A binder to the archaeal 50S ribosomal protein L18e must reconcile two kinds of chemistry. The site offers a small nonpolar patch on neighboring helices, bordered by glutamates, arginines and loop backbone whose polar groups are costly to bury without partners.

The target sequence was: MEKMKHGPENIQTLKLVTKLNKKKGLWRRVSEILCASRRRRPEMNVGRLARVTKAGDIAVLPGKLLSGGEIGHAVTIGCMGASAAAKKKVEAAKGKVVALAVLFEKHADGKGVRLLK

The starting binder was a nanobody, numbered here sequentially along its chain: QVQLVESGGGLVQAGGSLRLSCVVSGSIPSPNILGWYRQAPGKQRELVAAIIGRDRLVYVDSVKGRFTISKDNAKKTVYLQMNSLKPEDTADYFCNLEIIGRNGRDVWGQGTQVTVSS

Predicted structure:
């Protein structure tokens, strides 16, 4: 009688969670957030990103970056997804939007990386 | 303290079906990833299917549409329904529990052999 209600998950997400779970500290916490319900993954508008970061910050958002608001300083942010408009706004401010996996590969020890929720 | 015991393997003709079961003993920490892996002789162990957290399903392409992973939380059992079996599905099948937030700790079962004859 009971049916699985949620659609399939990306195998790349599984691989990422497993890699992150082997770390301590920040990346382990990211793995916990990603493993939890997809509906609990954070979503953050660019405007809030601007309010909680400083120029030069490196940040991870274990969820989706949305395009609302504006940002006027450079941030490198790794996320699970970003709207095209959000990506353009961050890049216009001389920042970067990268896949979370890419950010992890560059900053595997988690030093200097801020966890956004 | 967590142990995994697989069952349901065996010999089956191509085109046939098998249902694997994996009973988990002990407390299962949350969040976790429950999965089925397989290993053919001379090959590395590879993912077949997994459940991330509560209900997010992952399948490798070679089994999509033929295999179904599911779980029964009350019985602490994970299933792999394997339909339309092919000789290339022949392997030792292992249940895995990855405990998230515990330093990458995995728990493995001992495996159950599936042999698909032509």
């Amino acid at each position: 009688m009971e049916k699985m209600k949620h659609g399939p998950e990306n195998i790349q997400t599984l691989k990422l969670v497993t890699k992150l779970n082997k770390k301590k500290g920040l990346w382990r916490r990211v793995s916990e957030i990603l493993c939890a319900s997809r509906r609990r993954r954070p979503e953050m508008n660019v405007g809030r990103l601007a309010r909680v970061t400083k120029a030069g910050d490196i940040a991870v958002l274990p969820g989706k970056l949305l395009s609302g608001g504006e940002i006027g300083h450079a941030v490198t942010i790794g996320c699970m997804g970003a709207s095209a408009a959000a990506k353009k706004k961050v890049e216009a401010a001389k920042g970067k939007v990268v896949a979370l996996a890419v950010l992890f590969e560059k900053h595997a020890d988690g030093k200097g990386v801020r966890l956004l929720k | 303290q967590v142990q995994l015991v697989e069952s349901g393997g065996g010999l089956v003709q191509a085109g046939g079906s098998l249902r694997l079961s994996c009973v988990v003993s002990g407390s299962i920490p949350s969040p976790n990833i429950l999965g089925w892996y397989r290993q053919a002789p001379g090959k590395q162990r590879e993912l077949v299917a997994a459940i991330i957290g509560r209900d997010r399903l992952v399948y490798v392409d070679s089994v999509k549409g033929r295999f179904t992973i599911s779980k029964d939380n009350a019985k602490k059992t994970v299933y792999l329904q394997m339909n339309s079996l092919k000789p290339e599905d022949t392997a030792d099948y292992f249940c895995n529990l990855e405990i998230i937030g515990r330093n990458g700790r995995d728990v493995w079962g001992q495996g159950t052999q599936v042999t698909v004859s032509s």

All structures and changes in binding came from computational prediction, and none was measured at the bench. In the starting model, the binder's Ile33, Leu47, Ile52 and Val58 gathered around target Leu14. Of its three binding loops, CDR1 touched target Cys35, CDR2 ran beside target Glu9, and CDR3 met target Asn21. This design was the first lead, and each mutant was made from the current lead and compared with it.

The first mutant, Arg102Phe, replaced a CDR3 arginine that only grazed target Asn21 and Arg28. It was predicted to bind about as avidly as the current lead. Phe102 hydrogen-bonded to target Arg28 through its backbone, an interaction that needs no aromatic ring, and the substitution was not kept.

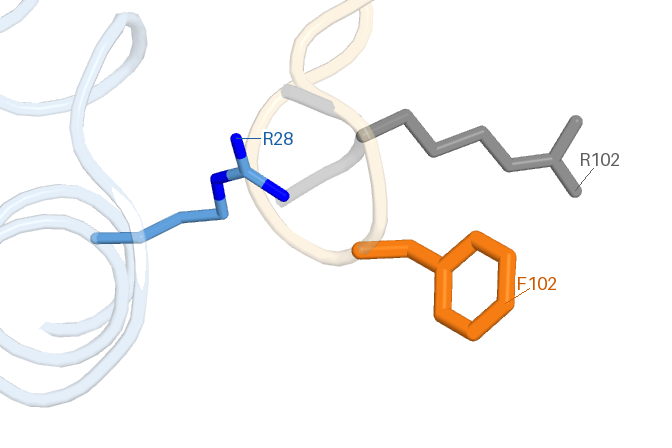
Arg102Phe beside target Arg28, with the old side chain gray, the new one orange and target residues blue. Dashes in these pictures mark polar contacts in a single prediction; the text goes by what most predictions agree on, which may be fewer bonds.

Ile33His altered a CDR1 residue that lay against target Leu14 and Val17. With histidine in place, predicted binding fell sharply. The nanobody adopted a different pose, with His33 hydrogen-bonded to the backbone of target Glu43. A polar ring was probably a poor match for the aliphatic patch.

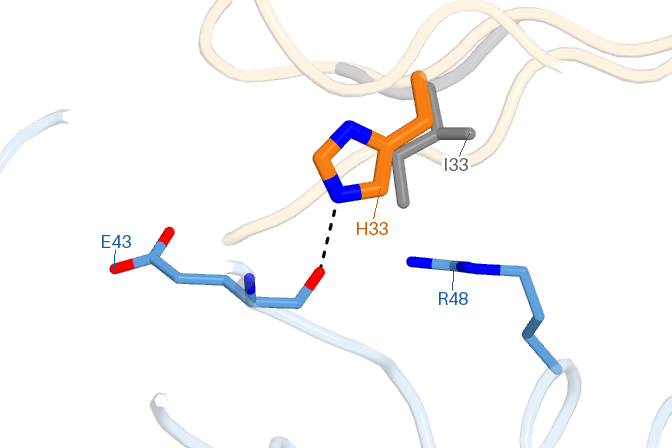
Ile33His with target Glu43 and Arg48.

Pro31Arg replaced a CDR1 proline resting on target Cys35. Modeling suggested that the binder retained its affinity. Arg31 lay against target Glu32, while binder Asp55 lost its contacts with target His6. Gain and loss may have canceled, and the lead stood.

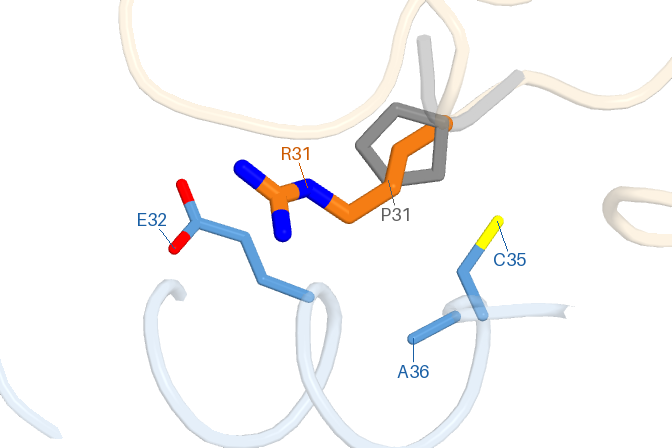
Pro31Arg with target Glu32, Cys35 and Ala36.

Ile33Phe/Ala50Tyr/Gly104Arg enlarged the isoleucine on target Leu14 and Val17, an alanine brushing that leucine, and a glycine bonded backbone to backbone with target Asn21. The expectation from the model was much weaker binding. No reliable pose emerged; crowding was plausible, but no single substitution could be blamed.

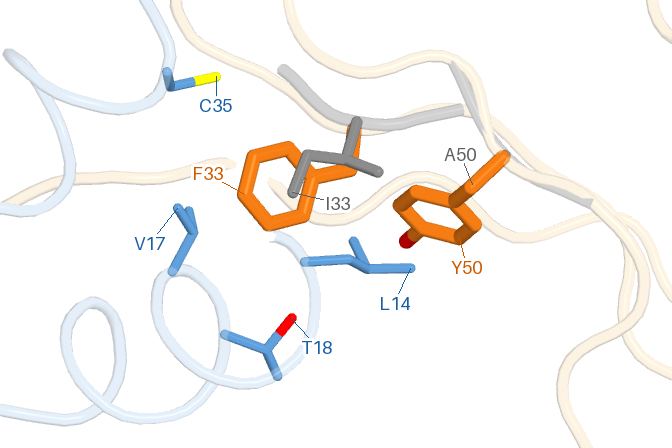
Ile33Phe and Ala50Tyr with target Leu14, Val17, Thr18 and Cys35.

Gly101Tyr changed a CDR3 glycine whose backbone hydrogen-bonded to target Asn21. This mutant was predicted to bind far less avidly than the current lead. It could not be placed with confidence, perhaps because the loop had no room for a ring.

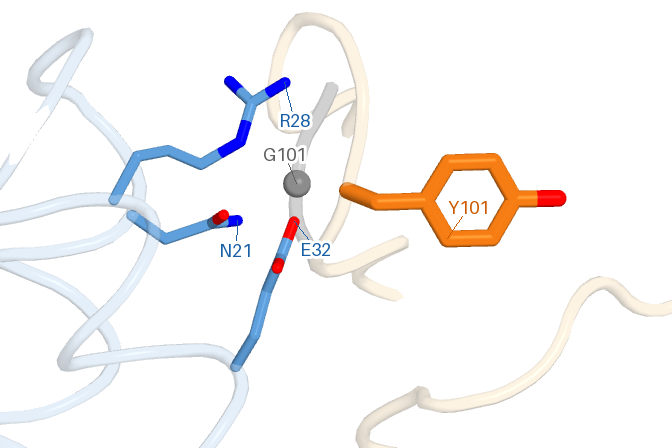
Gly101Tyr with target Asn21, Arg28 and Glu32.

Gly101Ala added only a methyl group to the same partner of target Asn21. With alanine in place, computed binding fell. Its backbone bonded to target Arg28 instead, and binder Asp55 lost its hydrogen bond to target His6. Since even alanine carried a cost, the loop probably relied on glycine's small size or unusual backbone angles.

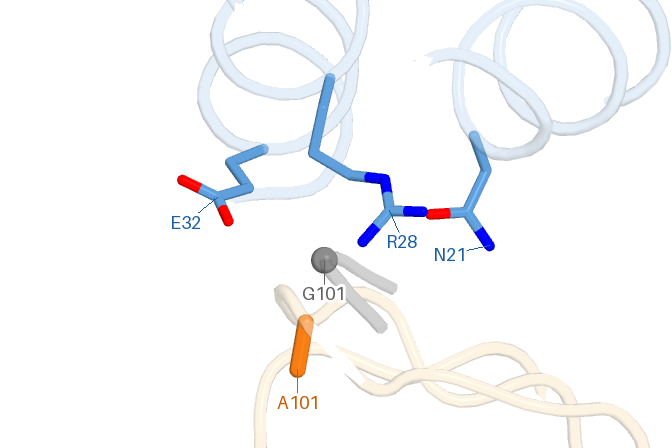
Gly101Ala with target Asn21, Arg28 and Glu32.

Leu57Pro/Ile100Thr/Gly101Tyr changed that glycine, a leucine touching target Met4 and backbone-paired with target Glu9, and an isoleucine nestled among target Asn21, Ser31, Glu32 and Cys35. Modeling suggested a large loss of affinity and gave no dependable pose. Proline cannot donate a backbone hydrogen bond and threonine offers less nonpolar surface, but Gly101Tyr alone had already been very damaging.

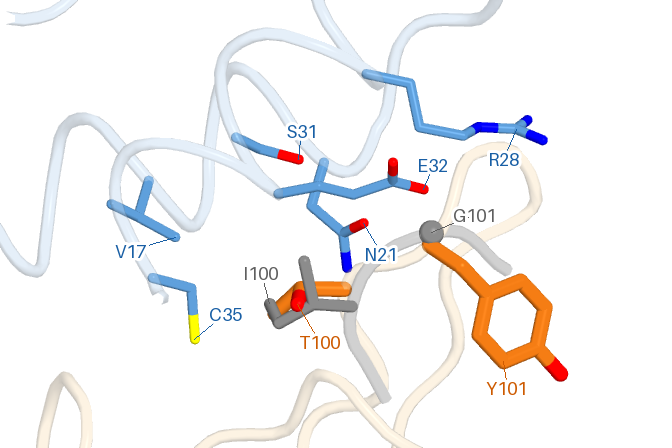
Ile100Thr and Gly101Tyr with target Val17, Asn21, Arg28, Ser31, Glu32 and Cys35.

Arg56Met replaced a CDR2 arginine that formed a salt bridge with target Glu9, hydrogen-bonded to the backbone of target Leu34, Cys35 and Ala36, and sat near target Arg38 and Arg41. The prediction was stronger binding, and this mutant became the current lead. Met56 packed against target Asn10 and Arg38. Binder Ile52 reached target Thr13, and binder Arg54 paired with target Glu2 while approaching target Arg40. Relief of charge repulsion at position 56 may have outweighed the lost polar bonds, which included those from binder Asp55 and Leu57 to target His6 and Glu9.

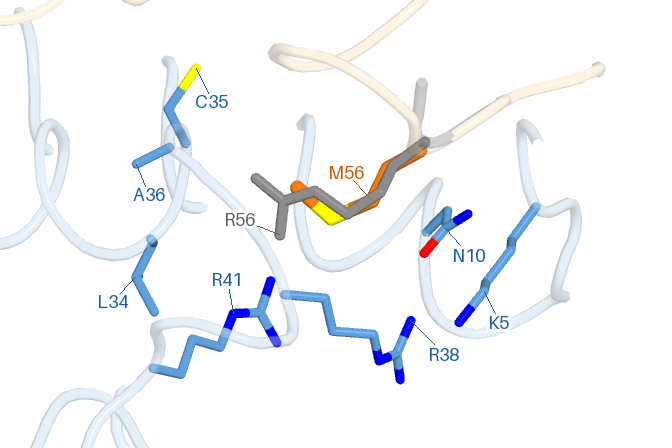
Arg56Met with target Asn10, Leu34, Cys35, Ala36, Arg38 and Arg41.

Arg102Glu reversed the charge of a residue whose backbone now bonded to target Arg28. The mutant was expected to bind less avidly than the current lead. Glu102 only skimmed target Arg28 and Glu32. Because neutral phenylalanine had been tolerated earlier, repulsion from target Glu32 was a likelier cause than loss of the positive charge.

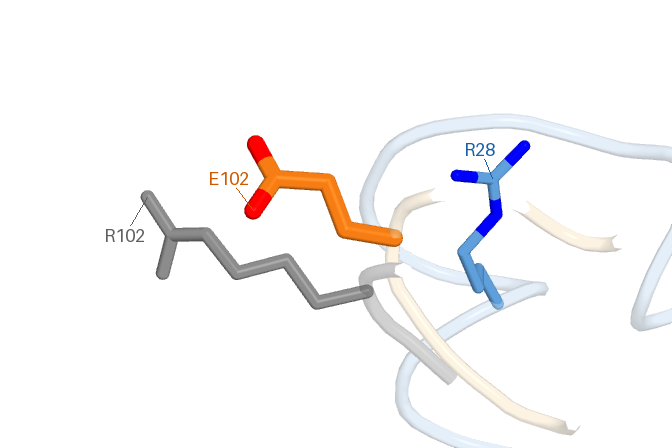
Arg102Glu with target Arg28.

Gly53Phe added a ring to a CDR2 residue in faint contact with target Cys35. With it in place, modeled binding fell. Phe53 packed against target Cys35 and Ala36, but binder Pro31 left target Glu32 and binder Arg54 lost its salt bridge. The added bulk apparently displaced its neighbors.

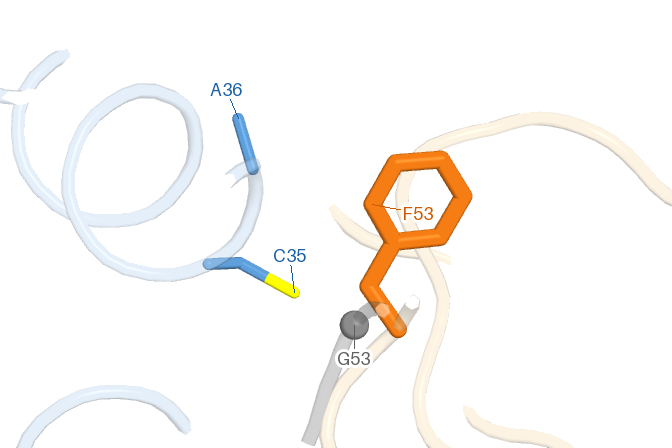
Gly53Phe with target Cys35 and Ala36.

Pro31Asp/Gly101Leu/Arg102Trp altered the proline on target Glu32 and Cys35 and the two residues whose backbones bonded to target Asn21 and Arg28. Modeling suggested that the binder lost much of its affinity, and its position became uncertain. Losing Gly101 could have sufficed, although the three effects were not separated.

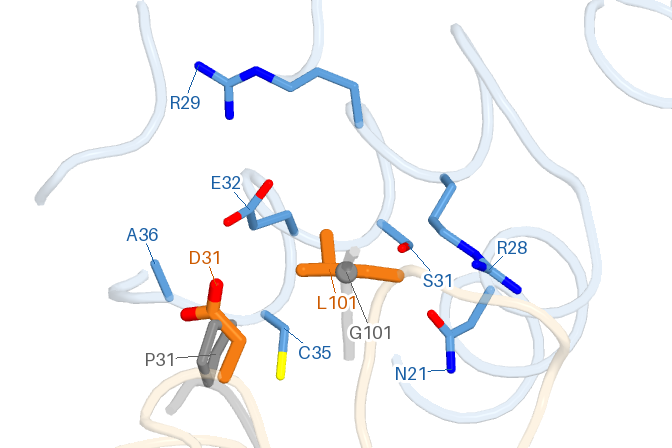
Gly101Leu and Pro31Asp with target Asn21, Arg28, Glu32 and Cys35.

Ile52Met changed a CDR2 side chain seated on target Thr13, Leu14 and Cys35. The substitution was predicted to strengthen binding, and it joined Arg56Met in the current lead. Met52 kept the same partners, while binder Pro31 reached target Ala36, binder Arg54 paired with that alanine's backbone, and binder Met56 met target Cys35. The flexible, unbranched chain probably let the loops settle closer.

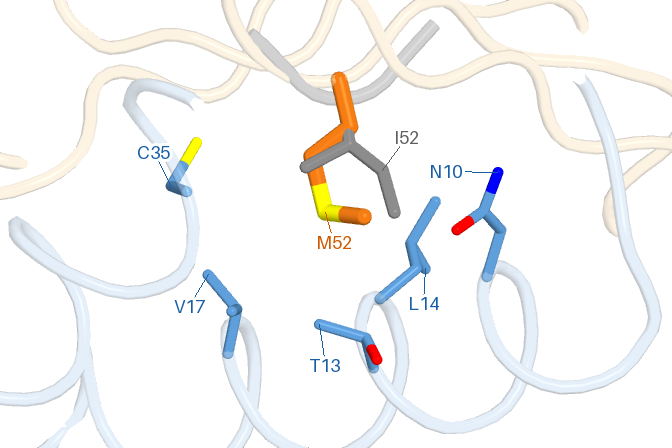
Ile52Met with target Asn10, Thr13, Leu14, Val17 and Cys35.

Arg105Tyr changed a CDR3 residue with no lasting target contact. The mutant was predicted to bind about as avidly as the current lead and was set aside. Tyr105 also stayed clear of the target, which likely explained the indifference despite some shifted contacts elsewhere.

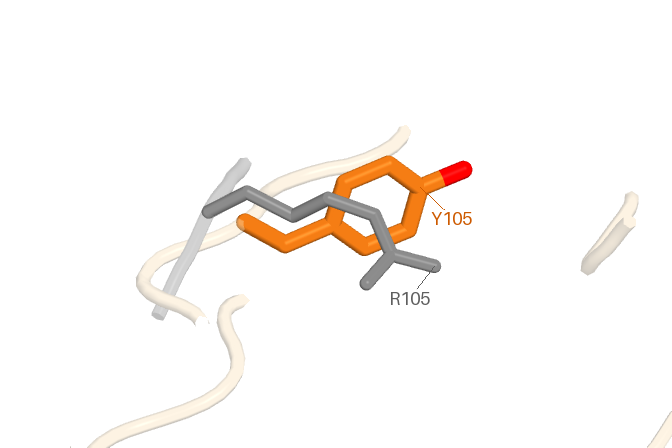
Arg105Tyr, with no target residue near enough to draw.

Gly104Asp replaced a glycine that by now only brushed target Asn21. With aspartate in place, computed binding stayed roughly level, and the lead was unchanged. Asp104 lay against target Lys22, possibly offsetting the loss of a hydrogen bond between the backbone of binder Arg102 and target Glu32.

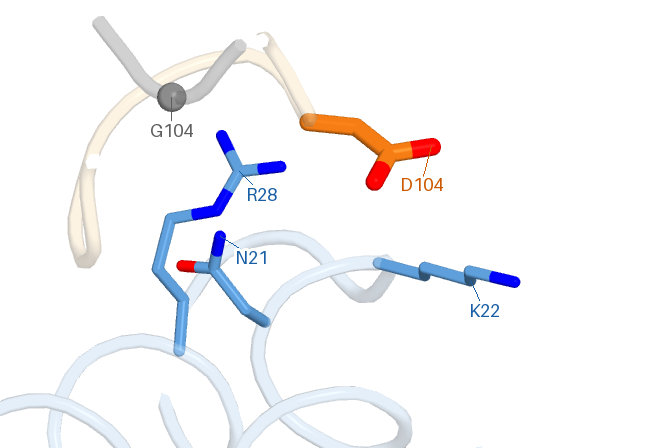
Gly104Asp with target Asn21, Lys22 and Arg28.

Ile99Val shortened a CDR3 residue whose backbone bonded to target Asn21. Modeling suggested that affinity was retained, and isoleucine stayed in the lead. Val99 made the same bond, which presumably depended little on the missing carbon.

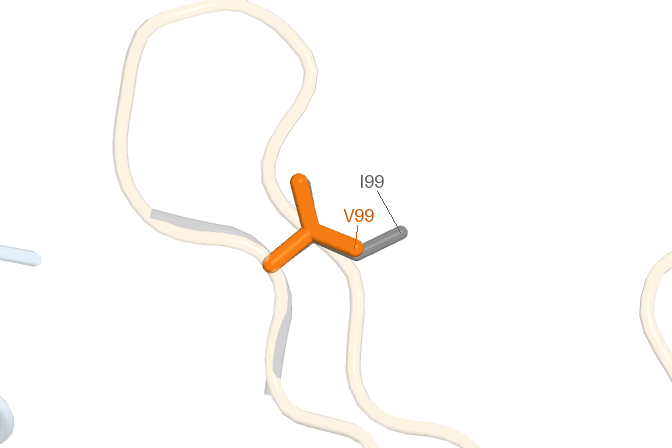
Ile99Val, shown without target residues.

Ile51Phe/Glu98Arg/Asp106Glu changed an isoleucine on target Met4, a glutamate hydrogen-bonded to target Thr18, and an aspartate with no persistent contact. The model pointed to stronger binding, and all three entered the current lead. Phe51 packed against target His6, Arg98 touched target Thr18 without the hydrogen bond, and Glu106 remained free. The backbones of binder Arg54 and Asp55 gained bonds to target His6 and Gly7, although some packing was lost elsewhere. A closer fit of CDR2 along this loop may have helped, but no one substitution could be credited.

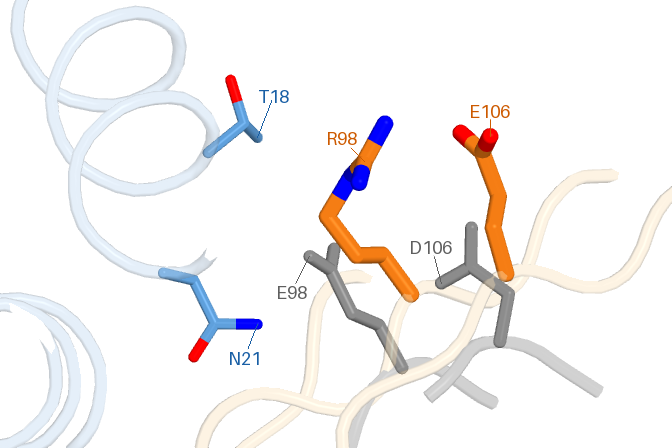
Glu98Arg and Asp106Glu with target Thr18 and Asn21.

Ala50Met/Arg54Val/Gly104Asn changed two small residues grazing target Leu14 and Asn21, and an arginine that touched target Ser37 and Arg40 and bonded through its backbone to target His6 and Ala36. The mutant was expected to bind far less avidly than the current lead. No trustworthy pose was found, so contacts could not explain the loss, which came despite the removal of a like charge near target Arg40.

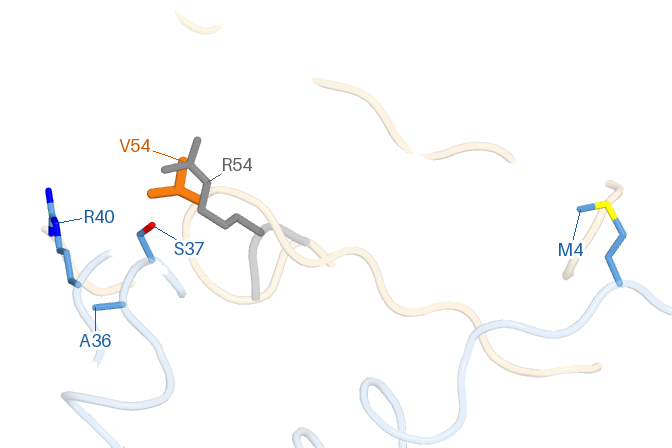
Arg54Val with target Met4, Ala36, Ser37 and Arg40.

Pro31Glu replaced the proline now lying on target Cys35 and Ala36. With glutamate in place, predicted binding fell steeply. Glu31 scarcely reached those residues or target Glu32, and binder Ile33 lost contact with target Cys35. Arginine had been tolerated here in the starting design, so repulsion from target Glu32 seemed a better explanation than loss of proline's rigidity alone.

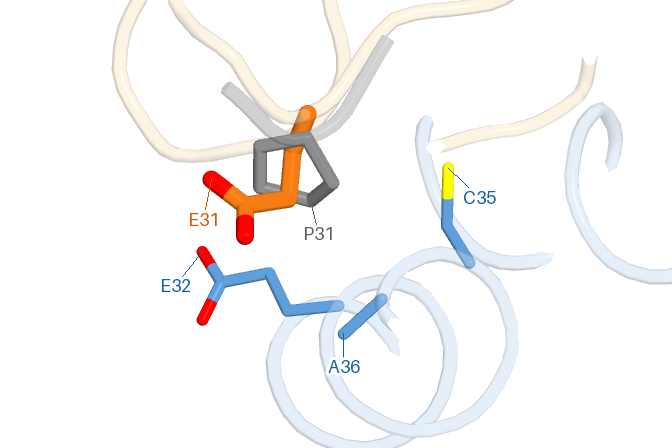
Pro31Glu with target Glu32, Cys35 and Ala36.

The best design thus carried Ile51Phe/Ile52Met/Arg56Met/Glu98Arg/Asp106Glu. Its interface was modeled with confidence, and it was predicted to bind far more strongly than the starting nanobody.

Its sequence was: QVQLVESGGGLVQAGGSLRLSCVVSGSIPSPNILGWYRQAPGKQRELVAAFMGRDMLVYVDSVKGRFTISKDNAKKTVYLQMNSLKPEDTADYFCNLRIIGRNGREVWGQGTQVTVSS

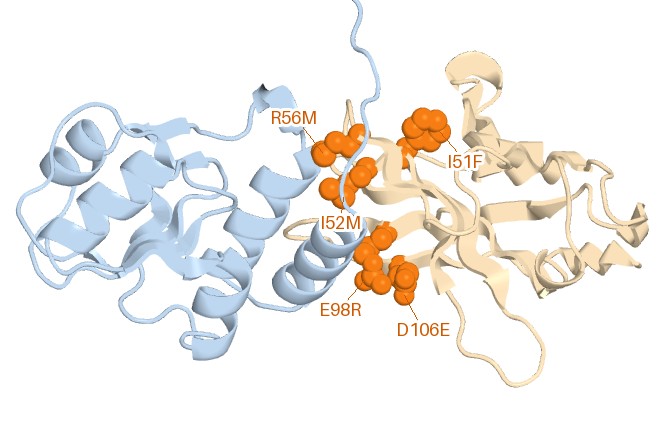
The final complex, with the target pale blue, the binder pale orange and the substituted side chains as orange spheres.

The predictions favored nonpolar cover for target Ile11, Leu14, Val17 and Cys35, supplied by binder Pro31, Ile33, Leu47, Met52, Val58 and Ile100. Flexible methionine was preferred at binder position 52, and also at 56, beside the target's arginines. Around this core, the backbone of binder residues 53 to 55 and 57 bonded to the target's N-terminal loop and to target Cys35 and Ala36, while that of binder Gly101 and Arg102 held target Asn21 and Glu32. Binder Phe51, Arg98 and Glu106 were supported only as a set.

The models favored keeping glycine at binder positions 53 and 101, avoiding histidine at 33, and keeping acidic side chains out of 31 and 102, both near target Glu32. Single substitutions at binder positions 99, 104 and 105 made little predicted difference. Overall, the preferred binder met the nonpolar patch with pliable, uncharged side chains and left much of the polar rim to its backbone.